Engineer: A tryptophan in a loop marks this site on the target, MPN domain-containing protein. The design is a 65-residue minibinder.

The target sequence is: MRIRRLAFEAIQAHGAEGYPNEICGIMLGPLGQGERAVTEVRRARNIIVERSRDRYEIDPLDQIRIQREADAAGLDIVGYYHSHPDHPARASVFDTERAWAGYVYVIVSVENGKPVDANAFVAEKDGGPFHPDALEIT

The starting binder is: SELAKFLRFARNTLKLLRRKIDGGNPVFTEEFIQDVFDVLEAEAIRLNPGFVEPYKRVLAEWKAQ

Backbone model:
């Protein structure tokens, strides 16, 4: 995948601001690029309460709102991002089982409130398996 | 197709909703659940009113699970 530096920095800022909580959001890009190209991101509410073991789910109303914003901007949903506070940027079993085919997934590791790593993944089919996707910051 | 893209979007949104209902999260009231259904129908109408009937079939199938 390719991601604009300002969009990637917005993901990192979101992760740092939300620390120690898991945060999530949606990645947007131009229509018809073929490759996963991200130009903008939108923050979403993670509707998981204090039970954090597997609950970084995007608010369904935020997903609908962001799709409307993307349509108005001539963009498409390219994928999703979330943070791992004090945990590696590795896809868990829960991350994999929740994945949808046709989207890219970015995980940002935030240690002590600082973004320290990020990795991208794609699902072969809904529910995985995940494969690493090269993360190129442009 | 535009219809297929919208129906996939609607199914994915409803999957998010079901994961939360099954988790017993008290934030998910009957009013919130109905609001999600209504907002998806409004999105169908905004894109193409002909998407409403296919969306309602998707919703009925989802409710039957």
């Amino acid at each position: 995948m390719r991601i604009r530096r300002l969009a990637f920095e917005a993901i990192q800022a979101h992760g740092a601001e939300g620390y120690p909580n898991e945060i999530c959001g949606i990645m947007l890009g131009p229509l018809g690029q073929g490759e996963r190209a991200v130009t903008e991101v939108r923050r979403a509410r993670n509707i998981i309460v204090e039970r954090s073991r597997d609950r970084y789910e995007i608010d369904p109303l935020d997903q609908i709102r962001i799709q409307r914003e993307a349509d108005a901007a001539g963009l498409d949903i390219v994928g999703y991002y979330h943070s791992h506070p004090d945990h590696p940027a590795r896809a868990s079993v829960f991350d994999t089982e929740r994945a949808w085919a046709g989207y890219v997934y970015v995980i940002v590791s935030v240690e002590n409130g600082k973004p320290v790593d990020a990795n991208a993944f794609v699902a072969e089919k809904d529910g995985g398996p995940f494969h690493p996707d090269a993360l190129e910051i442009t | 197709s535009e219809l297929a893209k919208f129906l996939r979007f609607a199914r994915n949104t409803l999957k998010l909703l079901r994961r939360k209902i099954d988790g017993g999260n008290p934030v998910f009231t009957e009013e919130f659940i109905q609001d999600v259904f209504d907002v998806l129908e409004a999105e169908a109408i905004r894109l193409n009113p002909g998407f409403v009937e296919p969306y309602k079939r998707v919703l009925a199938e989802w409710k039957a699970q």

Analyst: Each complex here is a computed model, so every binding outcome is a prediction rather than a measurement.

Engineer: Mutations are always in the binder, and each step builds on the best design so far, the parent. What does F9S do in the first helix?

Analyst: F9 has no contacts to trust, because the starting binder cannot be placed reliably. The variant ranks far higher and becomes the parent. S9 rests against Q67 on the target's helix, which suggests a spot too tight for a phenyl ring.

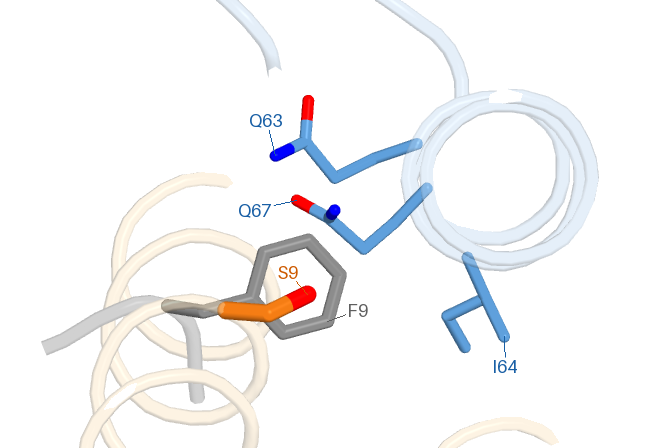
F9S is shown with the old side chain in gray, the new one in orange, and target Q63, I64 and Q67 in blue. These views use one predicted model apiece and draw its polar contacts as dashes; the text goes by what most predictions agree on, which may be fewer bonds.

Engineer: And I21M, further along that helix?

Analyst: I21 lies against target I48. The ranking is essentially unchanged, so the parent stays. Methionine finds no lasting contact, while binder K20 replaces V27 against target I47. The I48 contact seems dispensable.

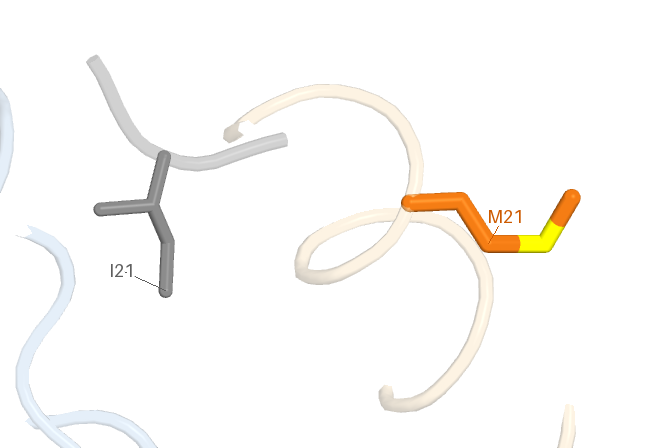
I21M is shown with the old binder laid onto the new pose and no target residue near enough to draw.

Engineer: What about F32M/R46E in the second helix?

Analyst: F32 covers target I47, P60 and L61, and R46 leans on target R68 despite their shared charge. The pair ranks lower. M32 holds no steady contact, E46 only grazes R68, and binder V27 and F28 leave I47. Losing the ring's packing may outweigh any relief of repulsion, though neither mutation is tested alone.

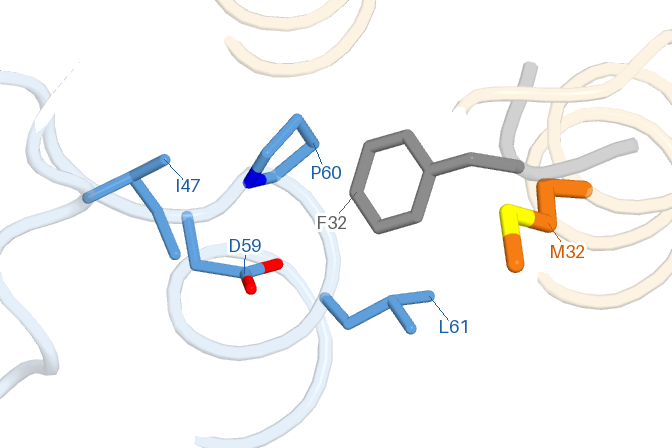
F32M appears with target I47, D59, P60 and L61.

Engineer: How does N12S fare in the first helix?

Analyst: N12 sits against the target's loop tryptophan, W100, and hydrogen-bonds to target Y103. This step ranks far lower, with no dependable pose. Serine is polar too, but probably too short to reach both partners.

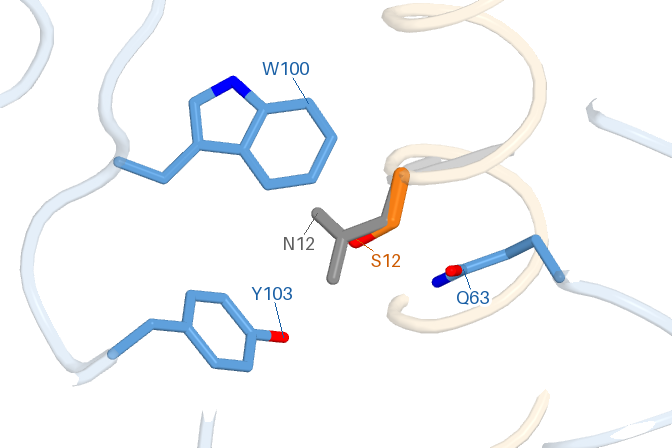
N12S is drawn beside target Q63, W100 and Y103.

Engineer: And L40H in the second helix?

Analyst: L40 meets I64 on the target's helix. Histidine ranks far lower and leaves the binder's placement uncertain. A polar ring is likely a poor partner for that hydrocarbon side chain.

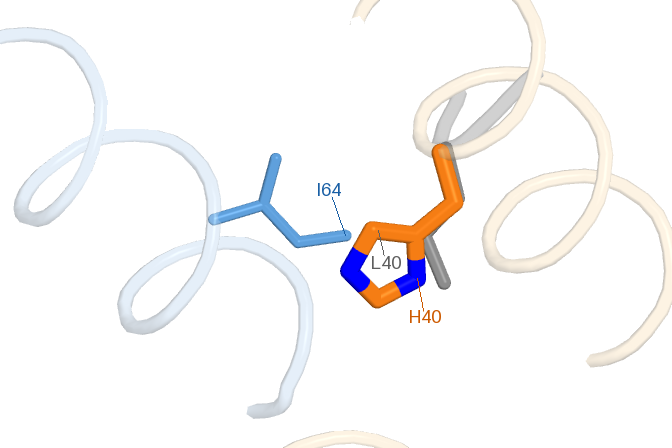
L40H is shown next to target I64.

Engineer: What happens with E43L, one turn along?

Analyst: E43 forms a salt bridge with target R68. The variant ranks far lower, and no clear binding mode emerges. Leucine cannot pair with arginine's charge, so the bridge appears important.

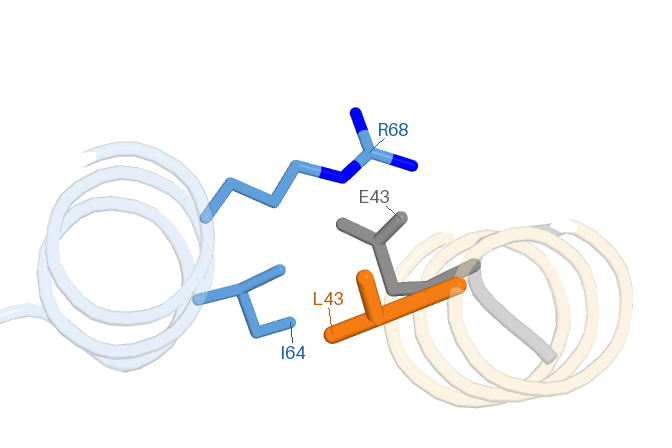
E43L appears with target I64 and R68.

Engineer: How about S9D/V27D?

Analyst: S9 touches target Q67, and V27, in the binder's loop, touches target I47. Together the mutations rank lower. D9 still meets Q67 but sits near the negative target D76. D27 has no stable partner, and binder F32 loses target P60. Charge repulsion, lost hydrophobic packing or both could be responsible.

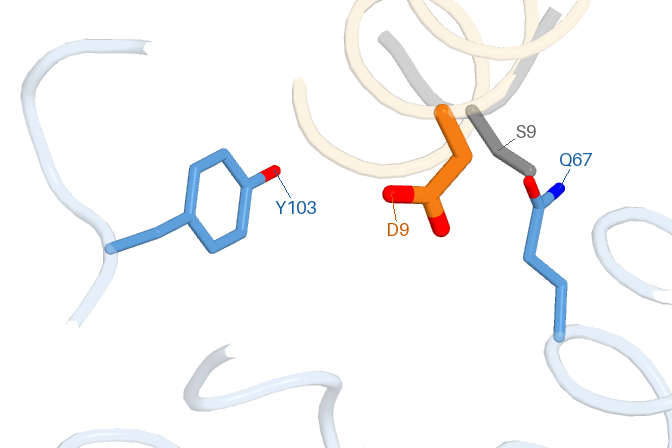
S9D is drawn with target Q67 and Y103.

Engineer: What does D35W do in the second helix?

Analyst: D35 only brushes target L61. Tryptophan ranks lower. It does settle against L61, and binder F28 reaches target P60, but binder F32 and V36 lose P60 and V27 loses target I47. The added bulk seems to disturb the existing fit.

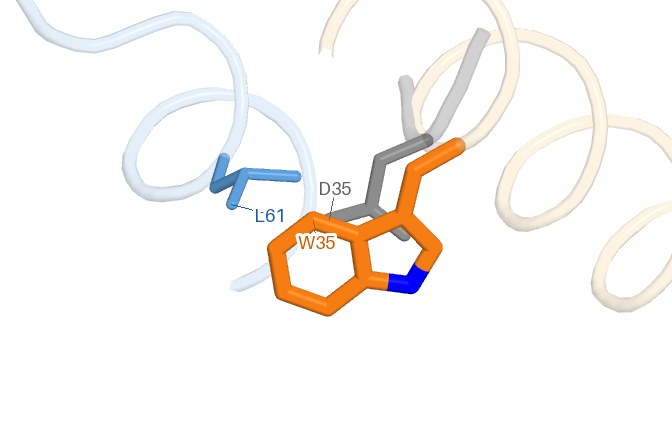
D35W is shown beside target L61.

Engineer: And N12R/N25D?

Analyst: N12 engages target W100 and Y103, while N25, in the binder's loop, hydrogen-bonds to the backbone of target I47. This variant ranks far lower and cannot be placed with confidence. Arginine may crowd the aromatic pair, and aspartate lacks asparagine's hydrogen-bond donor, but the effects cannot be separated.

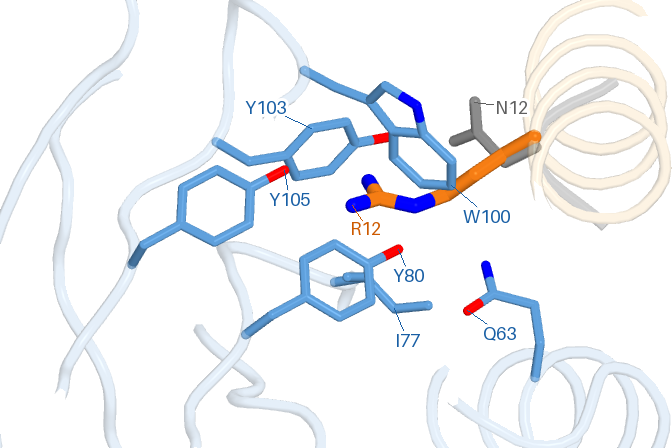
N12R is laid onto the earlier design's pose, near target Q63, Y80, W100 and Y103.

Engineer: What comes of N25E/L40F?

Analyst: N25 has that backbone bond to target I47, and L40 rests on target I64. The result ranks far lower, without a trustworthy pose. Glutamate's side chain cannot donate the bond either, and phenylalanine, like histidine, may be the wrong shape for position 40. Either could account for the drop.

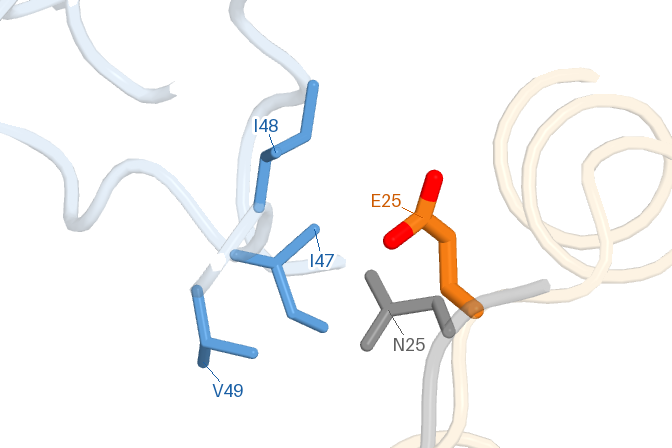
N25E is overlaid on the earlier design's pose beside target I47, I48 and V49.

Engineer: How does S9E/V36F compare?

Analyst: S9 meets target Q67, and V36, in the second helix, fits against target P60 and L61. It ranks far lower, and its position on the target is unresolved. Both mutations enlarge small contact residues, so crowding at either is plausible.

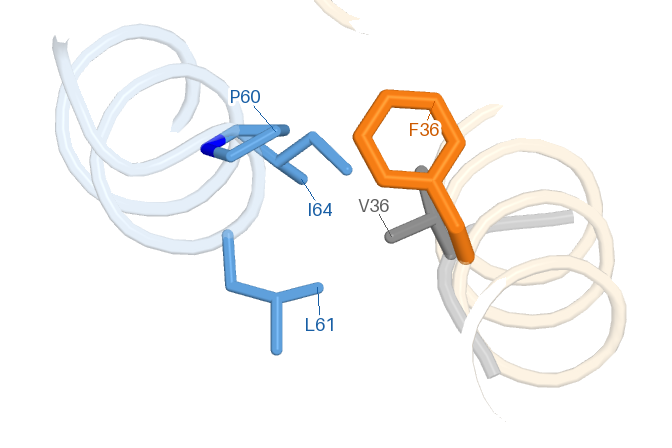
V36F appears with target P60, L61 and I64.

Engineer: What about K15E/F28V?

Analyst: K15, in the first helix, lies along target W100 and makes a salt bridge with target D126. F28, in the loop, touches target I47. This pair ranks far higher and joins F9S in the parent. E15 keeps the packing against W100 and adds a hydrogen bond to it, while V28 has no consistent contact. Binder R8 trades its bridge to target D76 for contact with Y103 and a bond to the backbone of target A101, and binder K20 reaches I47. A carboxylate suits tryptophan's ring NH, which may explain the gain, although F28V could contribute too.

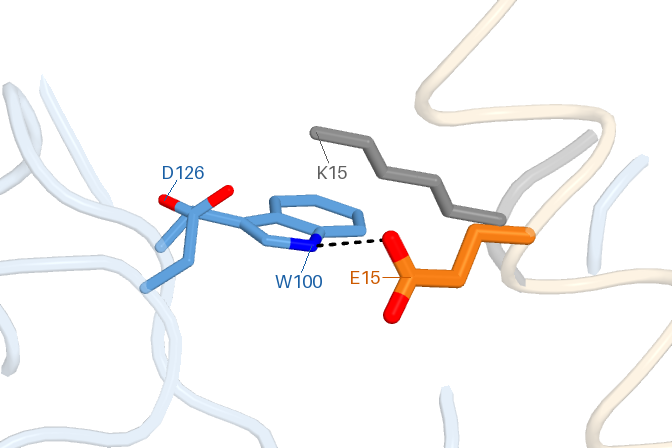
K15E is drawn with target W100 and D126.

Engineer: And T13L/L16K in the first helix?

Analyst: T13 contacts target P60 and I64, and L16 nestles among target I58, P60, Q63 and W100. The step ranks far lower, with no reliable arrangement of the complex. Lysine would put a charge in a largely hydrophobic spot, and leucine may overfill position 13. Either could be the cause.

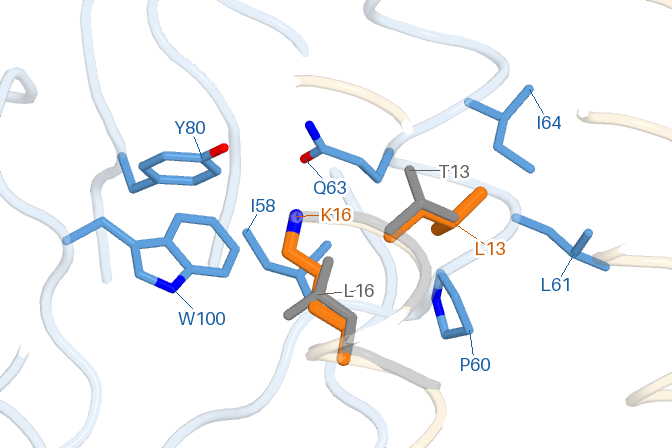
T13L/L16K is laid onto the earlier design's pose among target I58, P60, Q63, I64 and W100.

Engineer: What does D35R change?

Analyst: D35 still just skims target L61. The variant ranks about level, and the parent is retained. Arginine hardly reaches L61 either. Binder N25 bonds to the target's I47 backbone and V36 regains target P60, while binder R19 loses its salt bridge to target E57. Those shifts may cancel out.

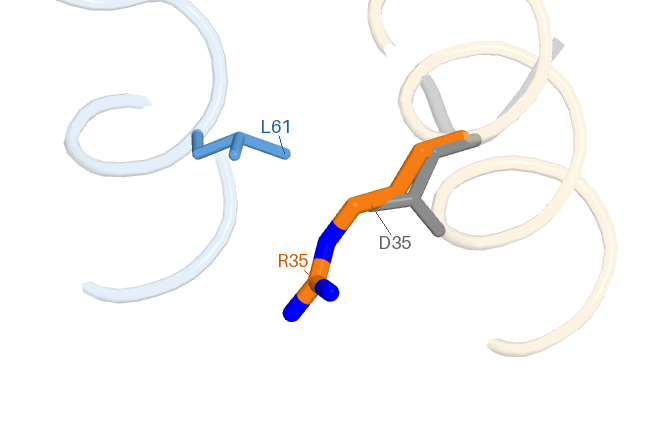
D35R is shown near target L61.

Engineer: How does E43W do?

Analyst: E43 pairs with target R68, though it also lies near the like-charged target D71. Tryptophan ranks far lower. It spreads over target I64, Q67 and R68, but the salt bridge is gone, as is the one from binder R19 to target E57. Taken with E43L, this suggests that packing cannot replace the charge here.

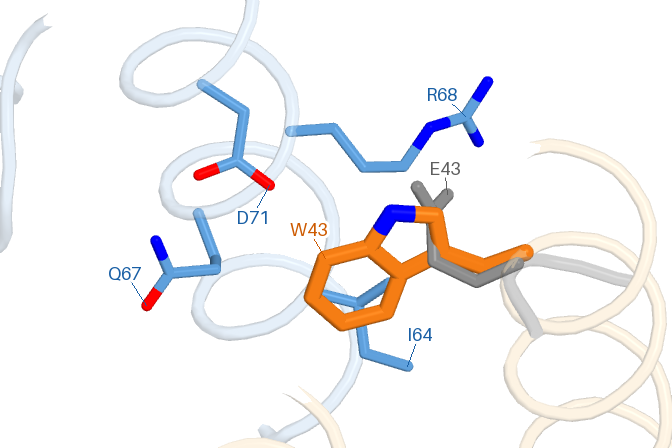
E43W appears with target I64, Q67, R68 and D71.

Engineer: And S9T/T13F?

Analyst: S9 sits on target Q67, and T13 on target P60 and I64. The combination ranks far lower and yields no convincing pose. This face probably has little spare room, although the pairing leaves open whether threonine alone would fit at position 9.

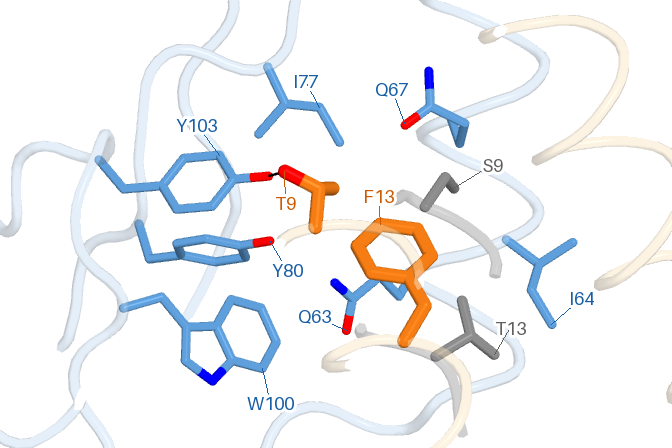
S9T/T13F is drawn with target Q63, I64, Q67, W100 and Y103.

Engineer: What happens with K20G in the first helix?

Analyst: K20 touches target I47 and P60 and forms a salt bridge with target D59. Glycine ranks higher and is carried forward. It makes no steady contact itself, but binder N25 gains the bond to the I47 backbone and binder R46 meets target R68. The contacts do not fully explain this, since D35R gains the same bond without benefit. Glycine may let the nearby loop settle more comfortably.

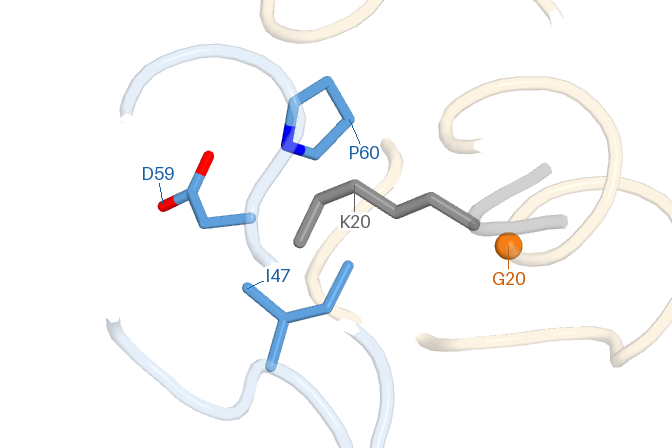
K20G is shown with target I47, D59 and P60.

Engineer: Which design ranks highest overall?

Analyst: The one carrying F9S/K15E/K20G/F28V. It ranks far higher than the start, and its interface is predicted with confidence.

Its sequence is: SELAKFLRSARNTLELLRRGIDGGNPVVTEEFIQDVFDVLEAEAIRLNPGFVEPYKRVLAEWKAQ

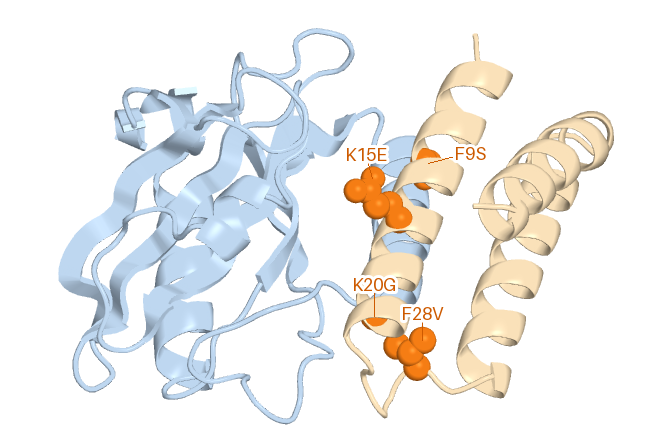
The whole final complex shows the target in pale blue and the binder in pale orange, with side chains that differ from the start as orange spheres.

Engineer: So what does this target want from a binder?

Analyst: The predictions favor a closely fitted, mostly hydrophobic center. Binder T13, L16, L17, F32, V36, V39 and L40 cover the patch around target P60, L61 and I64, with a small serine at position 9 against target Q67.

Around that center, they favor polar side chains of suitable reach: asparagine at 12 for target W100 and Y103, glutamate at 15 for W100, asparagine at 25 for the I47 backbone, and glutamate at 43 for target R68. Binder K5 and R19 add salt bridges to target D71 and E57, though no step tests them directly. Not every bridge is needed, as position 20 ranks higher with no side chain.

The modelled results argue against extra bulk at 9, 13 or 36, charge at 16 or 25, and giving up the ring at 32, with much of that evidence coming from paired mutations. Single mutations warn more directly against shortening N12, putting a polar ring at 40 or tryptophan at 35, and trading the charge at 43 for hydrophobic contact.